Engineer: The target is a DUF86 domain-containing protein from Cyanobacteriota: MPDPNLTLQLLMQIDEAMQRIHWRFENIQTPEDFTRDRSGLDRLDAIAMMLIALGETIKRLDTHLGNRLSDLYPEIDWTAIKGIRNVLAHNYFSIDPEEVYKICSTDLQALANTLTQLRSQF

The starting minibinder is: ESARREIRRLLRIVSRVEFLELVGTAPGASRRVRHMFLALFLRVADDDDDDDDDDDDDDDVDFDDDDYADVRALFAALARALAQQ

Co-folded model of the target and the binder:
Amino acid sequence: MPDPNLTLQLLMQIDEAMQRIHWRFENIQTPEDFTRDRSGLDRLDAIAMMLIALGETIKRLDTHLGNRLSDLYPEIDWTAIKGIRNVLAHNYFSIDPEEVYKICSTDLQALANTLTQLRSQF
Amino acid sequence: ESARREIRRLLRIVSRVEFLELVGTAPGASRRVRHMFLALFLRVADDDDDDDDDDDDDDDVDFDDDDYADVRALFAALARALAQQ
């Protein structure tokens, strides 16, 4: 039986990571904005680190819930989200700004909506 | 002290998200140093099968003297940042 206090704690951590990503992505209009100057590179590095934290914390959440996220919310590709952790961590020397841009611009909103639904049940 | 033990100590104080935020934004830390911290963090994270604290099973990661000095400098920077929270 999953402990609801740990569930809410993990969801709060996930939400914090997503807010930090959103905050840093706000002024990024193209993938080249990440590499144009040092400020963009700093944003890229911080966003990549938060994406790794997001994947790690979602992995912990799913394990805590008995690996049922894909059954409960099949519209989200949870394997891909957890895989972000390994891809970015392995390639942190050479982060692909186009891949990070795509994740931030297209993939995170559906996740945020789903996590809001999950949080409302606790 | 081993690097893994120090990471476990810090993770008792802050969440994994806050730890990685500090690693990713630490002033003066190179991408190489951040990558070394990330690798150490992931080894600690992969060792935790049930969120239990494994202080009795410390495995030291062997770095050369230059790597160890860089890791210790980043730990000192992280400890200062945490003290200001």

Analyst: All structures and outcomes here come from computational prediction, not measurement.

Engineer: Take a binder mutant with glutamine in place of Val17, tyrosine in place of both Leu20 and Leu38, and glutamine in place of Asp46. What do the originals touch?

Analyst: Val17 meets target Gln13, Ala17 and Met50; Leu20 meets Met49 and Ala53; Leu38 meets Ile52, Ala89 and Tyr92; and Asp46 pairs with Arg85. The mutant scores far below the starting design, which remains the baseline. No reliable pose emerges, perhaps because polar or bulkier groups disrupt nonpolar packing.

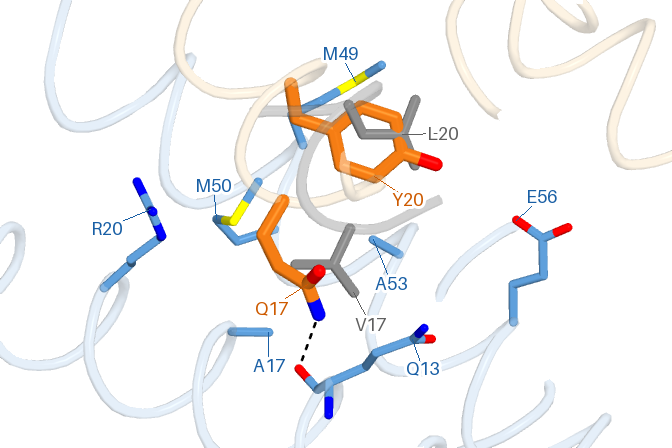
Gln17 and Tyr20 near target Ala17, Met49 and Ala53, with old side chains gray, new ones orange and target residues blue. Throughout, dashed lines are the polar contacts of just the one model drawn; only those that persist from model to model count as bonds in the text.

Engineer: What about threonine in place of Ser15, tyrosine in place of Arg16, phenylalanine in place of Val17 and methionine in place of His35?

Analyst: Ser15 touches target Gln13, Arg16 pairs with Glu56 near Arg60, and His35 hydrogen-bonds to Ala89's backbone beside Tyr92 and Phe93. Val17's packing is also at stake. Predicted binding diminishes sharply, with no dependable placement. The added rings may crowd the helix face.

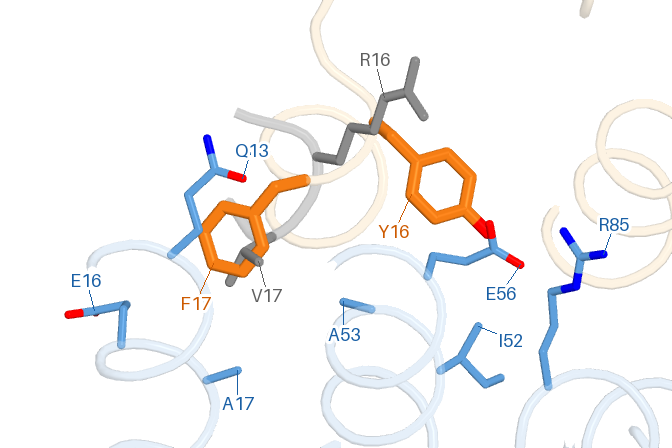
Phe17 and Tyr16 near target Gln13, Ala17 and Glu56.

Engineer: And glutamine in place of Glu21, tyrosine in place of Val23, serine in place of Asp46 and lysine in place of Asp51?

Analyst: Glu21 forms salt bridges with target Arg20 and Arg24, as Asp46 does with Arg85. Val23 grazes Met49, and Asp51 has no lasting partner. The calculation strongly disfavors this mutant. Its docking is uncertain, plausibly because the acids facing those arginines are gone.

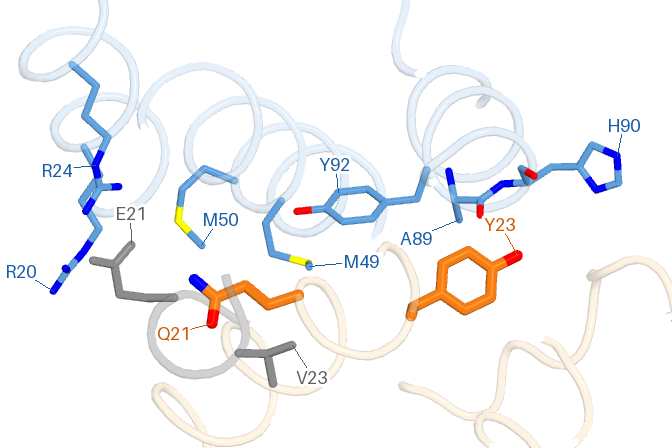
Gln21 and Tyr23, overlaid on the baseline pose, near target Arg20, Arg24 and Met49.

Engineer: Suppose we put asparagine in place of Ser15, aspartate in place of Arg16, alanine in place of Gly24 and tryptophan in place of His35.

Analyst: Arg16 sits near the like-charged target Arg60, Gly24 skims Ala46 and Met49, and Ser15 and His35 lie against Gln13 and Tyr92, respectively. This mutant is expected to enhance affinity and becomes the baseline. Asp16 pairs with Arg60, though it neighbors Glu56; Ala24 packs against Ala46 and Met49; Asn15 and Trp35 keep their predecessors' contacts. Charge pairing and fuller packing may both contribute.

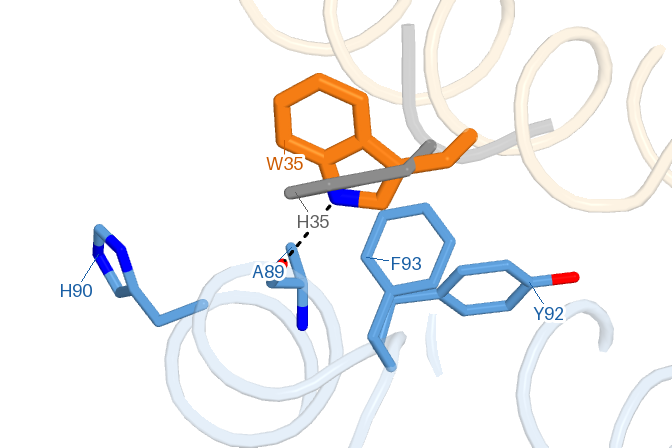
Tryptophan in place of His35, beside target Ala89, Tyr92 and Phe93.

Engineer: How about glutamate in place of both Asp16 and Asp48, lysine in place of Arg34 and tyrosine in place of Leu38?

Analyst: Both aspartates pair with target Arg60, Arg34 brushes Met49 and Tyr92, and Leu38 rests on Met49, Ile52 and Ala89. The mutant scores below the baseline and lacks a trustworthy pose. Charges are preserved, so size or reach may be responsible.

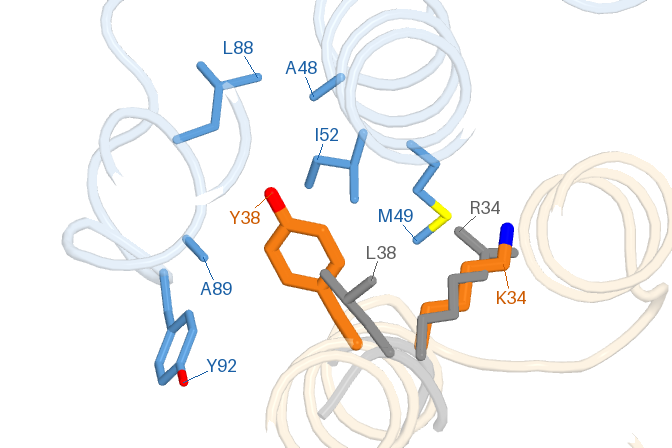
Tyr38 and Lys34 near target Met49, Ile52 and Tyr92.

Engineer: What does glycine in place of Ala39 do alone?

Analyst: Ala39, in the binder's third helix, makes no consistent target contact. The substitution is predicted to boost binding and is kept. Gly39 has no partner either, but binder Arg34 gains salt bridges to target Asp42 and Asp45, and Val23 settles against Met49. The helix may shift subtly.

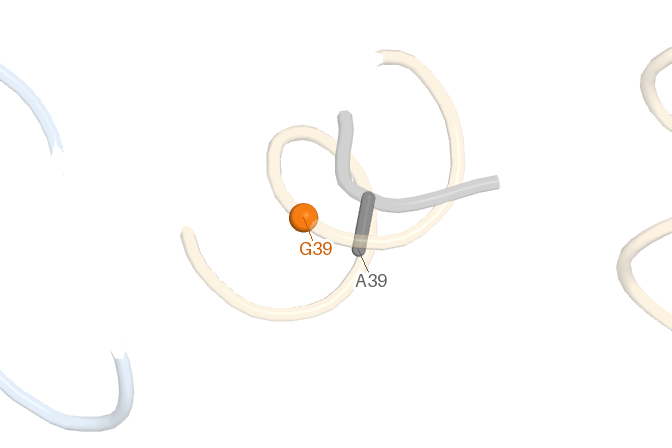
Glycine in place of Ala39, with no target residue close enough to show.

Engineer: Then asparagine in place of Arg34?

Analyst: Besides those salt bridges, Arg34 now leans on target Met49. The substitution is expected to reduce affinity greatly, leaving no credible pose. Short, neutral asparagine probably cannot engage that acidic patch.

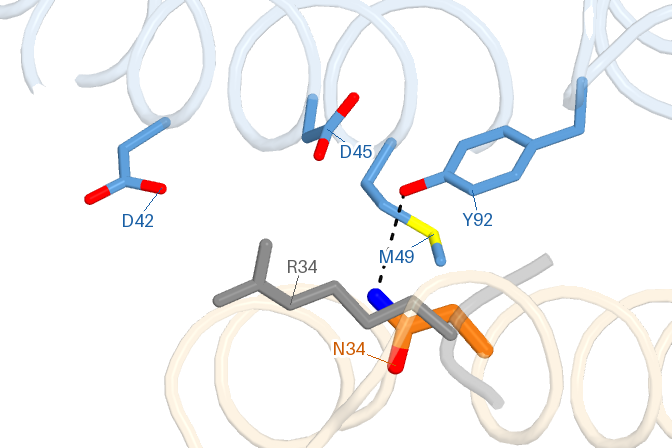
Asparagine in place of Arg34, near target Asp42, Asp45 and Met49.

Engineer: Consider valine in place of Leu38 with glutamine in place of Ala45.

Analyst: Leu38 contacts target Ile52, while Ala45 hardly reaches Glu56 and Arg85. The calculation favors the pair, making it the baseline. Val38 rests on Met49, Gln45 hydrogen-bonds to Arg60, and binder Trp35 gains a hydrogen bond to Asp45. A smaller side chain and an added polar contact may improve the fit. Arg34 loses its salt bridges, so they appear dispensable here.

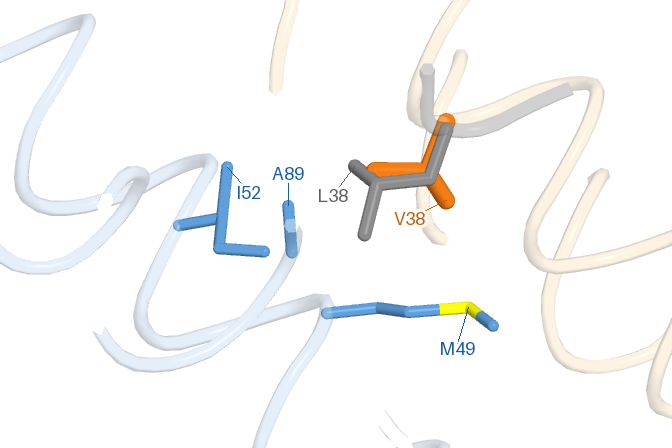
Valine in place of Leu38, near target Met49, Ile52 and Ala89.

Engineer: What happens with phenylalanine in place of Leu20, aspartate in place of Glu21, asparagine in place of Arg31 and valine in place of Leu42?

Analyst: Leu20 covers target Ile52 and Ala53, Glu21 bridges Arg20 and Arg24, Arg31 engages Asp45 and Tyr92, and Leu42 lies against Glu56 and Arg85. The mutant falls far below the baseline in score, without a settled pose. Shortening the salt-bridging side chains could put their partners beyond reach.

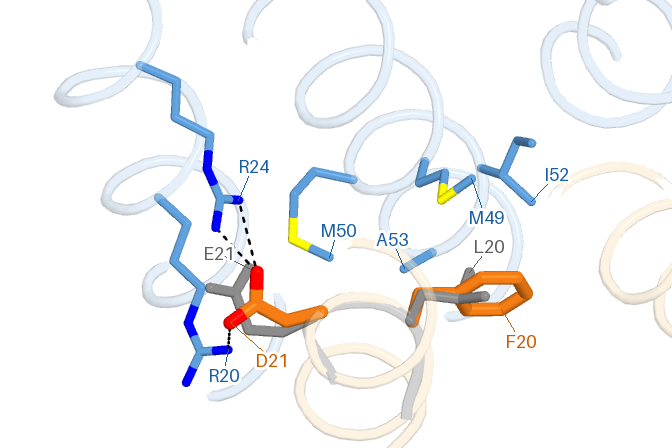
Phe20 and Asp21 near target Arg20, Arg24 and Ile52.

Engineer: And lysine in place of Leu20 with tryptophan in place of Val38?

Analyst: Those residues cover the target's nonpolar Met49, Ile52 and Ala53. Expected affinity drops steeply, and the binder cannot be placed reliably. This patch probably tolerates buried charge or extra bulk poorly.

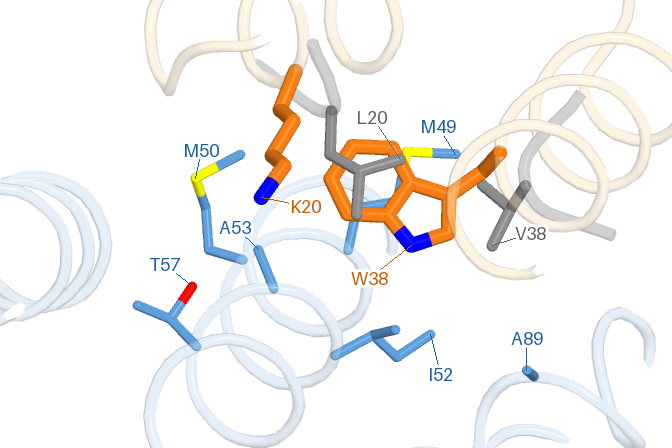
Lys20 and Trp38 near target Met49, Ile52 and Ala53.

Engineer: What about just phenylalanine in place of Val23?

Analyst: Val23 sits against target Met49. The calculation heavily disfavors the substitution. Phe23 only grazes Met49, and binder Arg31 loses its packing against Tyr92. The ring may fit poorly, though these modest changes hardly explain so large a drop.

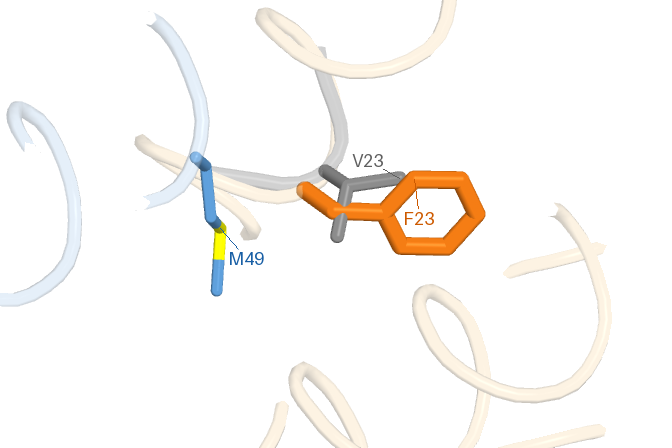
Phenylalanine in place of Val23, beside target Met49.

Engineer: And threonine in place of Val14?

Analyst: This binder loop residue has no regular target partner. The mutant scores above the baseline and replaces it. Thr14 also stays clear, and Arg31 stops packing against target Tyr92, so contacts do not explain the gain.

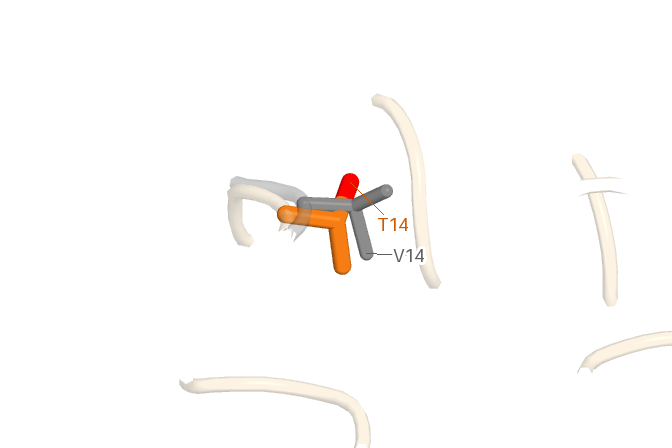
Threonine in place of Val14, with no target residue within drawing range.

Engineer: How does threonine in place of Ser2 fare?

Analyst: Ser2, near the binder's amino terminus, has no stable target contact. Predicted binding is essentially unchanged, so serine stays. Thr2 is similarly uninvolved, although binder Val17 loses touch with target Glu16, and Trp35 with Ala89.

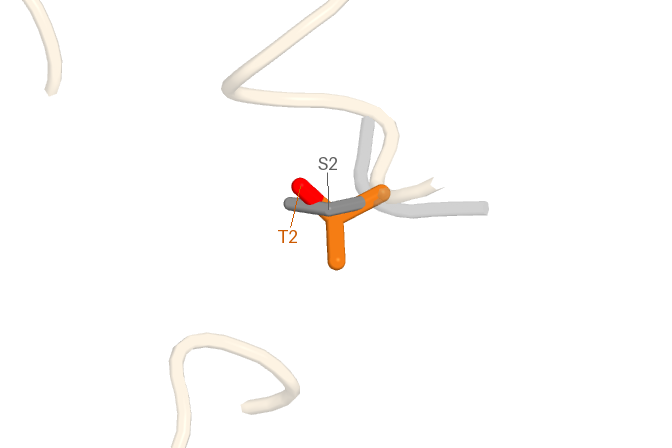
Threonine in place of Ser2, with no target residue nearby.

Engineer: Methionine in place of Phe63?

Analyst: Phe63 occupies a binder loop without persistent target contacts. The mutant scores about level with the baseline, which stands. Met63 gains no partner, probably explaining the indifference.

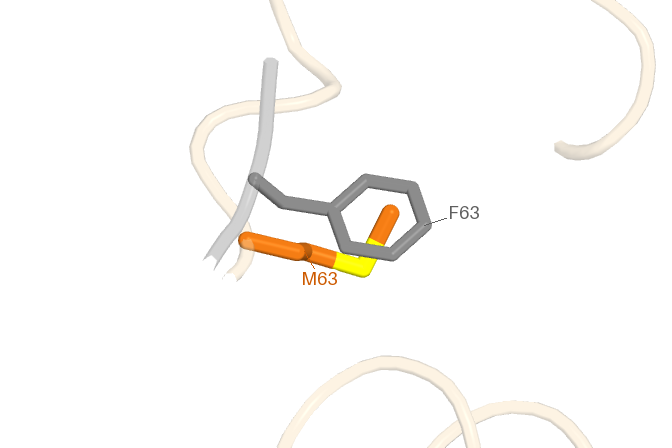
Methionine in place of Phe63, with no target residue close by.

Engineer: What of methionine in place of Ala26 with glutamate in place of Arg32?

Analyst: Ala26 has no steady partner, and Arg32 only brushes target Tyr92. The pair is predicted to diminish binding. The new residues are just as peripheral, so contacts offer no explanation.

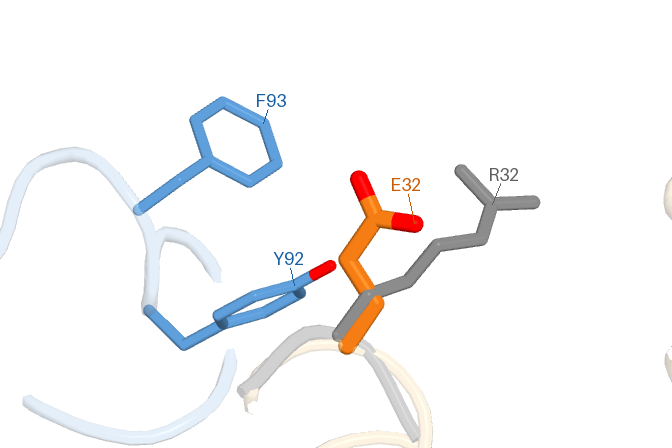
Glutamate in place of Arg32, near target Tyr92 and Phe93.

Engineer: Take aspartate in place of Asn15, leucine in place of Val17, methionine in place of Ala24 and glycine in place of Gln45.

Analyst: Asn15 touches target Gln13; Val17 nestles among Gln13, Glu16, Ala17 and Ala53; Ala24 meets Ala46; and Gln45 bonds to Arg60. The mutant scores far below the baseline, with no convincing pose. Crowding at snug sites or losing the hydrogen bond could be responsible.

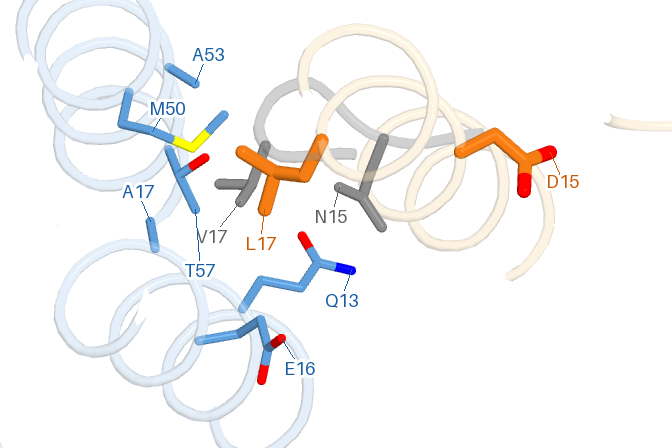
Leu17 and Asp15 near target Gln13, Glu16 and Ala17.

Engineer: And histidine in place of Trp35 with phenylalanine in place of Leu42?

Analyst: Trp35 now hydrogen-bonds to target Asp45 and fits among Ala48, Met49, Ile52, Ala89, Tyr92 and Ile95. Leu42 meets Glu56 and Arg85. The pair is expected to reduce affinity markedly. His35 keeps the Asp45 bond but packs only against Tyr92 and Phe93, while Phe42 contacts Ile52, Arg85 and Ala89. The smaller histidine probably underfills the pocket, though phenylalanine may share responsibility.

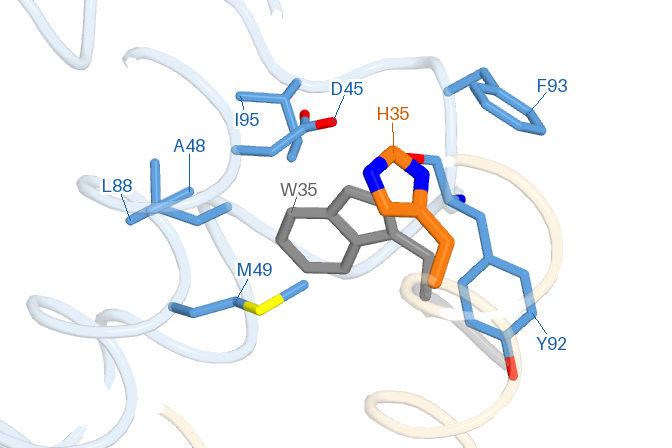
Histidine in place of Trp35, near target Asp45, Tyr92 and Phe93.

Engineer: Which design comes out best overall?

Analyst: The one carrying Thr14, Asn15, Asp16, Ala24, Trp35, Val38, Gly39 and Gln45. It scores far above the start and has a confidently predicted interface: ESARREIRRLLRITNDVEFLELVATAPGASRRVRWMFVGLFLRVQDDDDDDDDDDDDDDDVDFDDDDYADVRALFAALARALAQQ

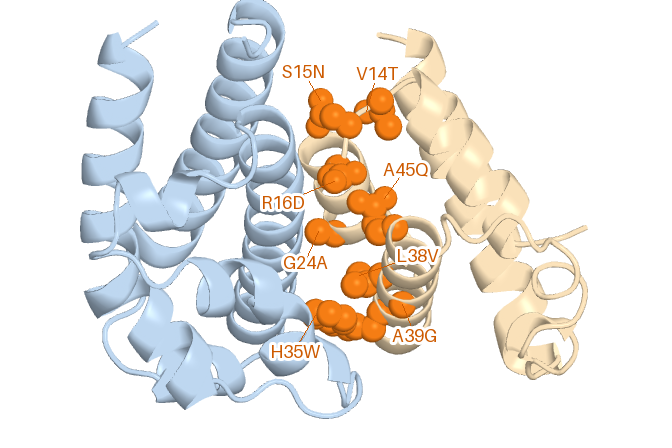
The final complex, target pale blue and binder pale orange, with side chains that differ from the start as orange spheres.

Engineer: So what does this target want from a binder?

Analyst: The predictions favor compact nonpolar side chains at binder positions 17, 20, 24 and 38, covering target Ala17, Ala46, Met49, Ile52 and Ala53. They favor a large aromatic at 35, filling the pocket by Ala89 and Tyr92, while Phe41 and Leu42 rest against target Glu56.

Around that core, they favor complementary polar groups: binder Asp16 and Gln45 for target Arg60, Glu21 for Arg20 and Arg24, Arg31 for Asp45, and Asp46 for Arg85.

They disfavor phenylalanine at 23 and, in the background tested, asparagine at 34. Mutants that enlarge residues 17, 20 or 38, or that shorten or neutralize the salt-bridging side chains, also score poorly, although that evidence comes from combined substitutions.